# Nanobody design against a HicB-like antitoxin

The target is a HicB-like antitoxin domain-containing protein from Cyanobacteriota.

Target sequence: MTQTKYQMLIQWSDSDCCYVVSLPDFPELRQPCTDGETYEEAARHGHELIESLILWYGQEGKPLPHPQTLQPV

Starting nanobody, numbered sequentially rather than by an antibody scheme: DVQLVESGGGLVQPGGSLRLSCAASGFTSSTKMMGWFRQAPGKEREFIGSILIDNGETFYAVSEKGRFTISRDNSKNTLYLQMNSLRPEDTAVYYCAALDWGRRGVYEYWGQGTLVTVSS

Here is the predicted structure of the unmutated complex.
């Protein structure tokens, strides 16, 4: 069961001339984590990283962080 | 081309110790996470322990904590697994794995494995 509700923050980097991706729900990782030349590529790389982390944490028996989602009032 | 090569496996007596090595080469991005897994005959592959390369944090399977230790050299290109107090149940093929993420995307790599046999 994949729960892909984790946040991605995509920001343009003037110094790297690309879009960088941070994963706020995974604070133990060095941020930003990955990047892309377009919004679409950055989002794809971020999603791939999330999927891989879910698999690795699952194999390790390591608890996944709780995703911060937009909550109703 | 990325390669992970395990070494150090062999025949060891119960109660003995063994240190496995994983030489990593060919990464084009920083390796972010590495780990050790094993697979005994007829069983599913099981996790032993992992390390976040950037900060050195380690995580071990509960059943293996206390007997096995993961470490790396200063270059961060070689991962070690120190195994103590070995039992016949530790007989398995031991695999090194890595999750590398960065500018060019996310990649998972696996070595070919090294056999550890614990028997008198």
């Amino acid at each position: 069961m994949t729960q892909t509700k984790y946040q991605m923050l995509i920001q343009w980097s003037d110094s790297d001339c690309c879009y960088v991706v941070s994963l706020p729900d995974f604070p133990e990782l060095r941020q930003p984590c990955t990047d892309g030349e377009t919004y679409e590529e950055a989002a794809r790389h971020g999603h791939e990283l999330i999927e891989s982390l879910i698999l690795w944490y699952g194999q390790e028996g390591k608890p996944l962080p709780h995703p911060q989602t937009l909550q109703p009032v | 081309d990325v390669q992970l090569v395990e070494s150090g496996g062999g025949l060891v007596q119960p109660g003995g110790s063994l240190r496995l090595s994983c030489a990593a080469s060919g990464f084009t991005s920083s390796t972010k996470m590495m780990g050790w897994f094993r697979q005994a005959p007829g069983k599913e592959r099981e996790f032993i322990g992992s390390i976040l390369i950037d900060n050195g944090e380690t995580f071990y399977a509960v059943s293996e904590k206390g007997r096995f230790t993961i470490s790396r050299d200063n270059s961060k290109n070689t991962l070690y697994l120190q195994m103590n107090s070995l039992r016949p149940e530790d007989t398995a093929v031991y695999y090194c794995a890595a999750l590398d993420w960065g500018r060019r995307g996310v990649y998972e790599y696996w070595g070919q494995g090294t056999l550890v046999t614990v028997s008198s």

All structures and binding effects described here come from computation, not from experiment.

## The binder's CDR3 loop

Round 1. With the starting nanobody as the template, what does p.Gly102Leu in CDR3 do?

Prediction: Predicted binding is weaker, and the change is dropped. Neither version can be placed reliably on the target, so contacts cannot explain the result. Glycine allows backbone shapes that leucine disfavors, which may matter in a loop.

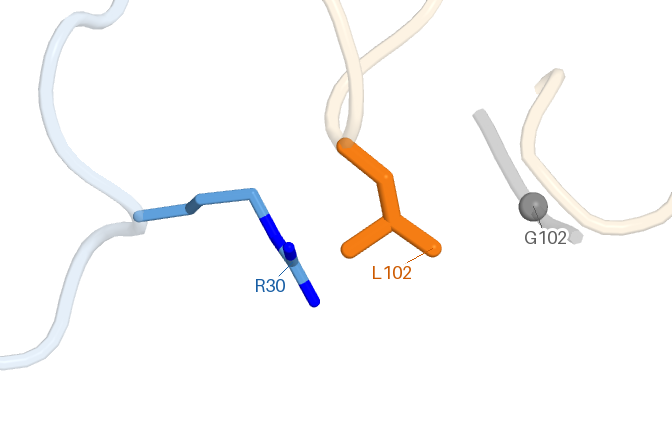
The p.Gly102Leu change is shown near target Arg30, with the old binder laid onto the new pose, the old residue gray, the new one orange and the target blue. The close-ups each come from a single predicted structure, whose polar contacts are dashed; a bond that most other predictions lack is treated as absent in the text.

Round 2. How does shortening a CDR3 side chain with p.Leu99Val affect the design?

Prediction: It weakens predicted binding, so Leu99 stays. Valine is still hydrophobic but has less reach and branches closer to the backbone. With both poses uncertain, the loss cannot be tied to a contact.

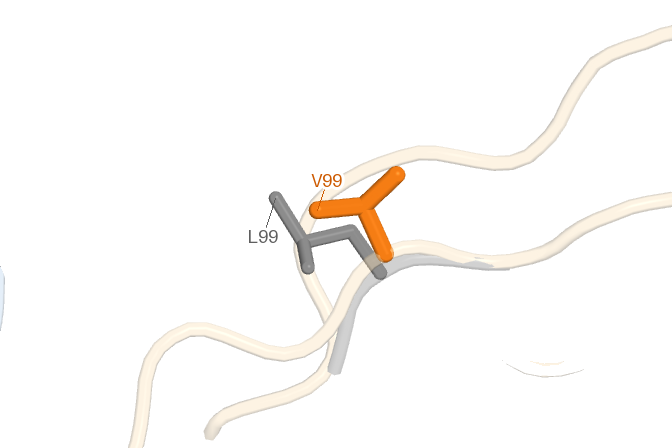
The old binder is laid onto the new pose for p.Leu99Val, with no target residue near enough to draw.

Round 3. What happens when p.Val106Leu lengthens a side chain farther along the loop?

Prediction: The variant is predicted to bind more weakly, and the template is unchanged. Leucine adds a carbon without adding polarity, but the binder still has no dependable position from which to read a cause.

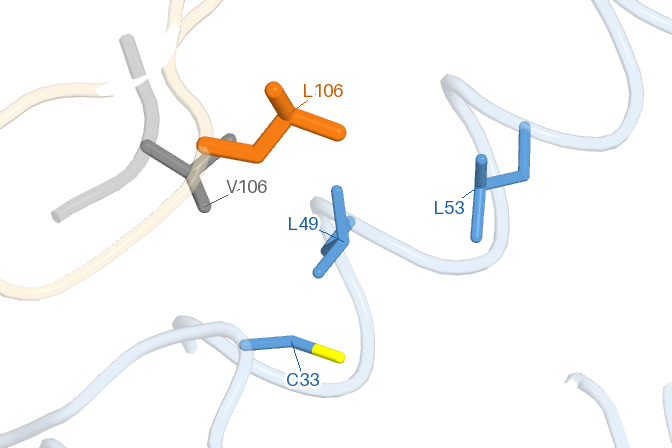
Target Cys33, Leu49 and Leu53 accompany p.Val106Leu, with the old binder overlaid on the new pose.

Round 4. How does an aromatic ring at the same position, p.Val106Phe, compare with valine?

Prediction: Modelled binding is weaker, and Val106 remains. Both larger replacements fall short of valine, hinting at a preference for a compact side chain, although the unsettled poses leave this tentative.

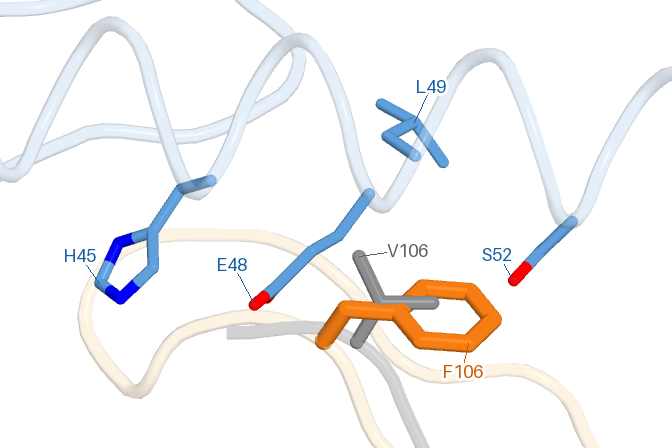
The p.Val106Phe change is drawn with target His45, Glu48, Leu49 and Ser52.

Round 5. What follows from placing a polar ring in CDR3 with p.Leu99His?

Prediction: Weaker binding is predicted, so the starting design remains the template. Neither valine nor histidine matches leucine here, perhaps because both length and hydrophobicity count. There is no trustworthy pose to support that inference.

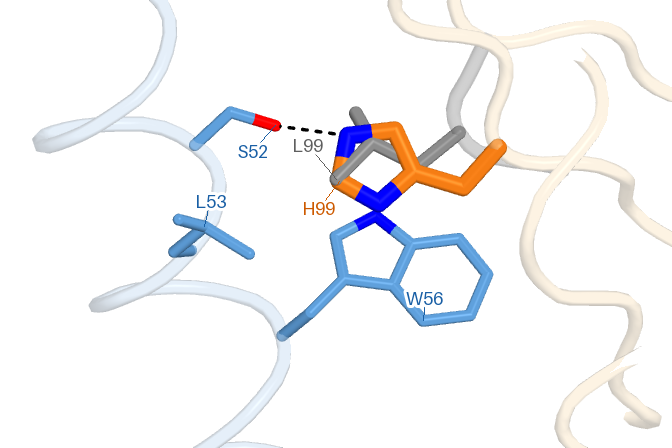
Target Ser52, Leu53 and Trp56 appear beside p.Leu99His.

## CDR1 and the length of CDR3

Round 6. What is the combined effect of p.Thr31Ile in CDR1 with p.Trp101Phe and p.Tyr107Arg in CDR3?

Prediction: Predicted binding is stronger, and all three changes enter the template. The previously ill-defined complex now has a credible pose, with binder Phe101 resting against target Leu29, Cys33 and Leu49. Binder Ile31 and Arg107 make no consistent contact with the target.

Phenylalanine is smaller than tryptophan and lacks its polar ring nitrogen, so it plausibly suits this hydrophobic patch. Because the changes arrive together, however, none can take the credit alone.

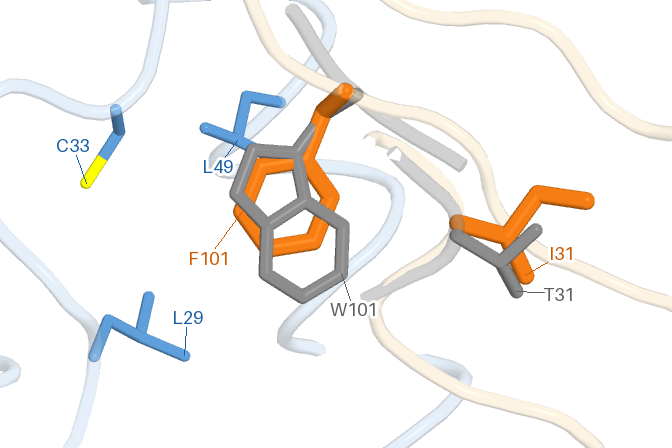
The p.Trp101Phe and p.Thr31Ile changes are shown with target Leu29, Cys33 and Leu49.

Round 7. How does the new template respond to p.Ala98Met near the start of CDR3?

Prediction: Binding is predicted to strengthen, and Met98 is carried forward. Like alanine, methionine only grazes target Trp56, but the binder shifts its pose. Framework Phe37 trades target Trp56 for Gln59, while framework Phe47 leaves target Trp56 and Gly58 for Glu60. Ser50 in CDR2 gains a hydrogen bond to that same glutamate. The benefit probably comes from this repositioning more than from methionine's own contact.

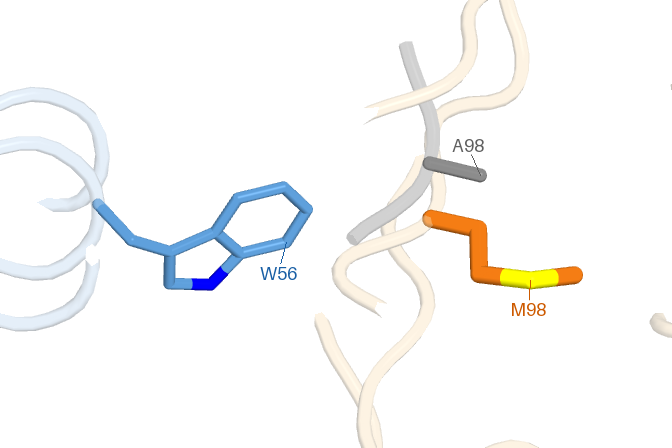
The p.Ala98Met change appears with target Trp56.

Round 8. What does removing a positive charge from CDR3 through p.Arg104Ser do?

Prediction: It makes predicted binding much weaker, so Arg104 is kept. Neither arginine nor serine engages the target steadily, and direct contacts do not explain the drop. Elsewhere, binder Phe101 loses target Leu29, and binder Val106 loses target Ser52. Arginine may help hold the loop in a shape that presents these neighbors to the target.

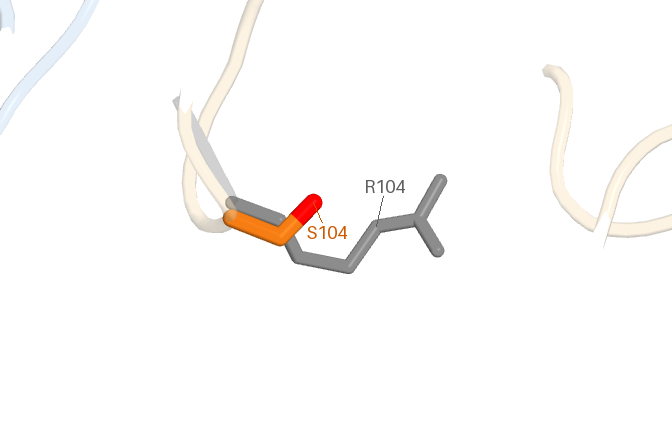
This view of p.Arg104Ser has no target residue close enough to include.

Round 9. What comes of adding hydrophobic bulk at the base of CDR3 with p.Ala97Val?

Prediction: Computed binding is far weaker, and the template retains alanine. Both side chains lie against target Trp56. With valine, binder Ile31 picks up a contact with target Arg30, but binder Phe101 parts from target Leu29. A branched side chain at the loop's base may nudge the rest of CDR3 out of its best fit.

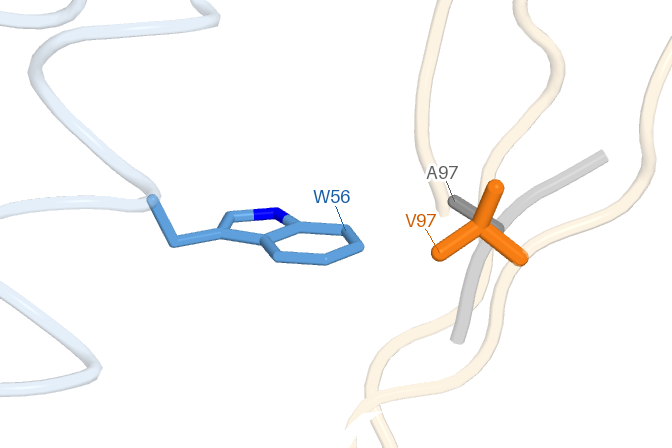
Target Trp56 is drawn beside p.Ala97Val.

## Around target Arg30

Round 10. In CDR2, p.Asp54Glu keeps the negative charge and lengthens the side chain. What results?

Prediction: Much weaker binding is expected, and the change is discarded. Binder Asp54 both sits against target Arg30 and forms a salt bridge with it. Glutamate stays in contact but loses the bridge, and binder Val106 also separates from target Ser52. The extra carbon probably misplaces the carboxylate, since a salt bridge depends on geometry as well as opposite charges.

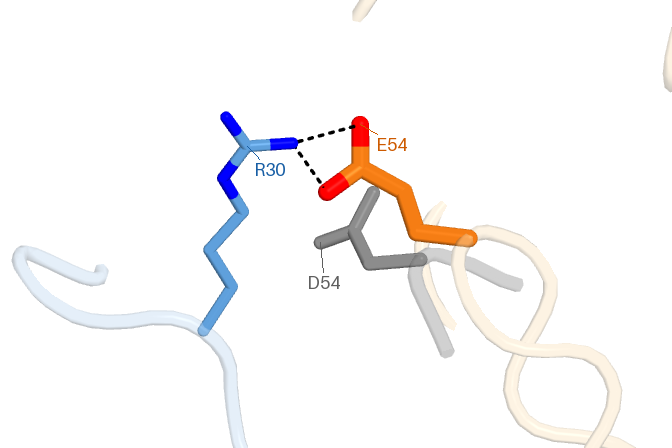
The p.Asp54Glu change is shown with target Arg30.

Round 11. How does replacing a CDR1 charge with a neutral amide, p.Lys32Gln, turn out?

Prediction: The design is predicted to bind far more weakly, so Lys32 stays. Lysine only brushes target Arg30, and glutamine has no lasting target contact. Binder Asp54 also stops packing against target Arg30, as does binder Val106 against target Glu48. Since lysine and arginine carry like charges, Lys32 more likely helps by positioning nearby binder residues than by attracting Arg30.

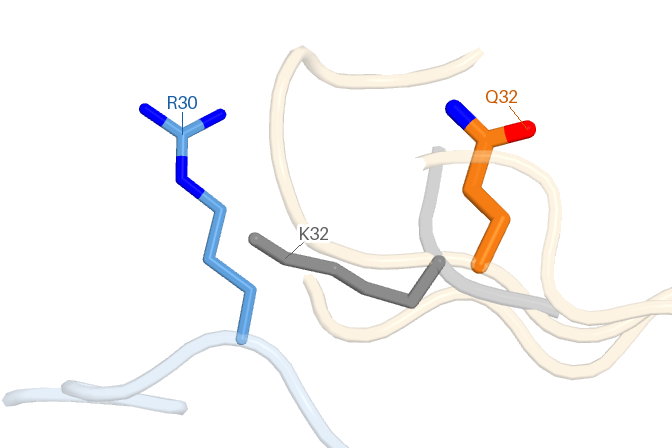
Target Arg30 appears in this close-up of p.Lys32Gln.

## Around target Leu49 and Ser52

Round 12. What happens when p.Lys32Asp in CDR1 joins p.Phe101Leu and p.Val106Leu in CDR3?

Prediction: Predicted binding becomes much weaker, and none of the changes is kept. In the template, Lys32 skims target Arg30, Phe101 covers target Leu29, Cys33 and Leu49, and Val106 meets target Glu48, Leu49 and Ser52. The variant has no reliable pose. Charge reversal, loss of the aromatic ring and extra bulk could each contribute. Earlier rounds cast suspicion on positions 32 and 106, but this combination cannot separate the effects.

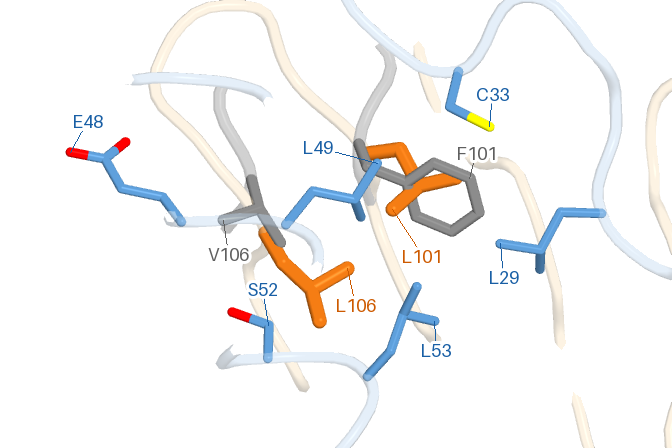
The p.Val106Leu and p.Phe101Leu changes are drawn with target Leu29, Cys33, Glu48, Leu49, Ser52 and Leu53.

Round 13. What does p.Phe101Glu in CDR3 do on its own?

Prediction: It leaves modelled binding far weaker, and Phe101 is retained. The ring's packing against target Leu29, Cys33 and Leu49 gives way to a complex with no well-defined arrangement. Burying a carboxylate among these nonpolar side chains would strip it of water without supplying an opposite charge. This single change supports the idea that position 101 needs a hydrophobic residue.

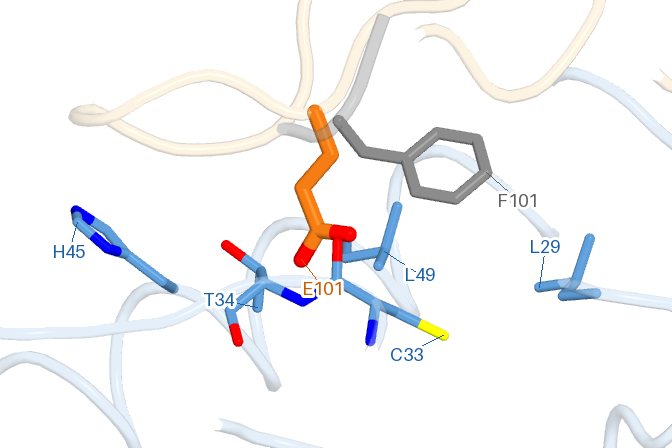
The p.Phe101Glu variant is laid onto the earlier design's pose, beside target Leu29, Cys33, Thr34, His45 and Leu49.

Round 14. How does the design fare with three larger residues, p.Gly35Gln in CDR1 plus p.Leu99Phe and p.Gly105Leu in CDR3?

Prediction: Far weaker binding is predicted, and the template stands. Beforehand, binder Gly35 lightly touches target Trp56, binder Leu99 nestles against target Ser52 and Trp56, and binder Gly105 just reaches target His45. Afterward, the binder cannot be placed with confidence. The added bulk may crowd the interface, or the loops may need glycine's flexibility, but no individual change can be blamed.

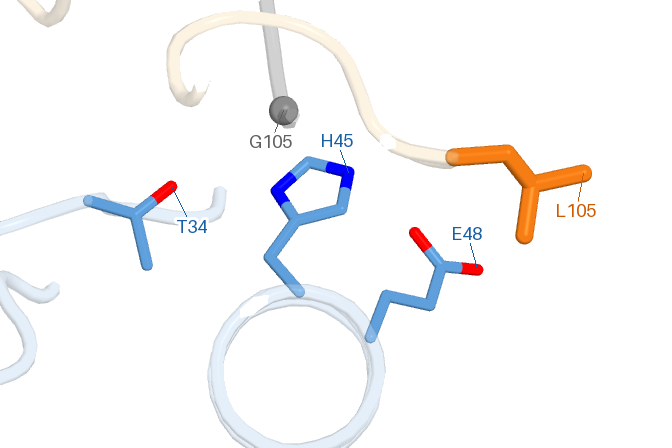
The p.Gly105Leu change is shown with target Thr34, His45 and Glu48, the variant overlaid on the earlier design's pose.

Round 15. What is the effect of p.Asp54Leu in CDR2 together with p.Arg103Ile and p.Val106Leu in CDR3?

Prediction: Binding is computed to be much weaker, so all three are set aside. The template's Asp54 forms a salt bridge with target Arg30, its Arg103 lies against target Asp35, and its Val106 contacts target Glu48, Leu49 and Ser52. No dependable pose survives the changes. Hydrophobic replacements would deprive charged target residues of their partners, a plausible cost, although p.Val106Leu is also unfavorable alone in the starting design.

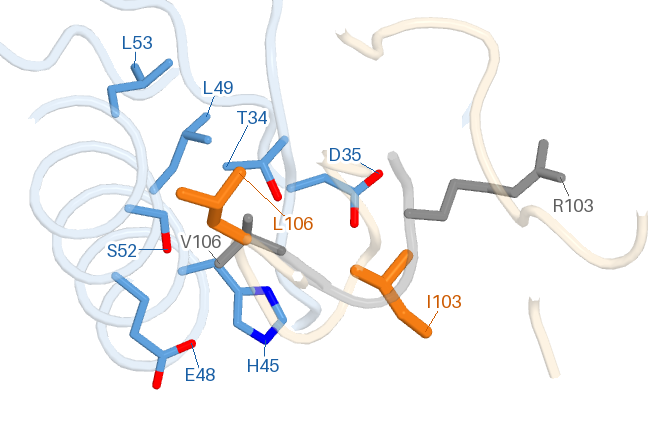
With the variant laid onto the earlier design's pose, p.Val106Leu and p.Arg103Ile appear among target Thr34, Asp35, His45, Glu48, Leu49, Ser52 and Leu53.

## Around target Trp56

Round 16. What follows from exchanging one hydrophobic CDR1 residue for another with p.Met33Ile?

Prediction: Stronger binding is predicted, and Ile33 joins the template. Both methionine and isoleucine press against target Trp56, and framework Phe37 now regains its contact with that ring. The shorter, less flexible isoleucine may let these binder side chains fit more closely around the tryptophan.

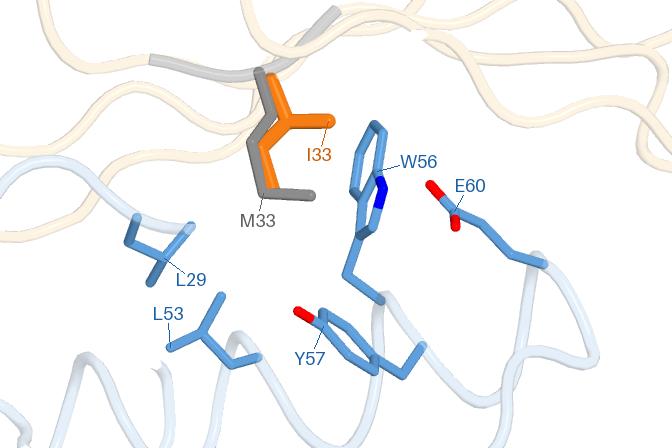
The p.Met33Ile change is drawn with target Leu29, Leu53, Trp56, Tyr57 and Glu60.

## The whole interface

The best design is the template after round 16, carrying p.Thr31Ile, p.Met33Ile, p.Ala98Met, p.Trp101Phe and p.Tyr107Arg. Its predicted binding is much stronger than the starting nanobody's, with moderate confidence in the modelled interface.

Final sequence: DVQLVESGGGLVQPGGSLRLSCAASGFTSSIKIMGWFRQAPGKEREFIGSILIDNGETFYAVSEKGRFTISRDNSKNTLYLQMNSLRPEDTAVYYCAMLDFGRRGVREYWGQGTLVTVSS

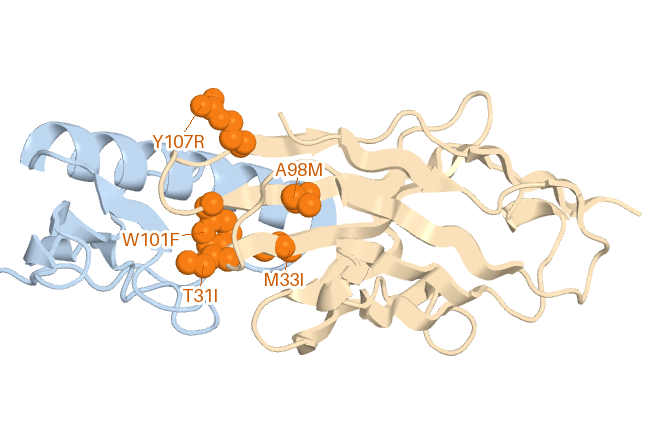
The whole final complex shows the target in pale blue and the binder in pale orange, with side chains that differ from the start as orange spheres.

The predictions favor closely fitted hydrophobic side chains in two neighboring areas. In the first, binder Phe101 meets target Leu29, Cys33 and Leu49, while the binder's compact Val106 lies against target Glu48, Leu49 and Ser52. In the second, binder Ile33, Phe37, Ala97, Leu99 and Glu108 gather around target Trp56, with Met98 apparently helping to set the pose.

Around these areas, the models favor matched polar partners. Binder Asp54 forms a salt bridge with target Arg30, and binder Arg103 does so with target Asp16 and Asp35. Hydrogen bonds join binder Ser50, Glu108 and the Gly102 backbone to target Glu60, Gln59 and Thr34, respectively. Binder Phe47 and Phe59 add packing at target Glu60, as does binder Leu52 at target Glu28.

The predictions argue against a negative charge at binder position 101, extra bulk at 97 or 106, a shorter or polar residue at 99, leucine at 102 and a longer acid at 54. They also favor keeping binder Lys32 and Arg104, which seem to support the interface despite making little or no contact with the target.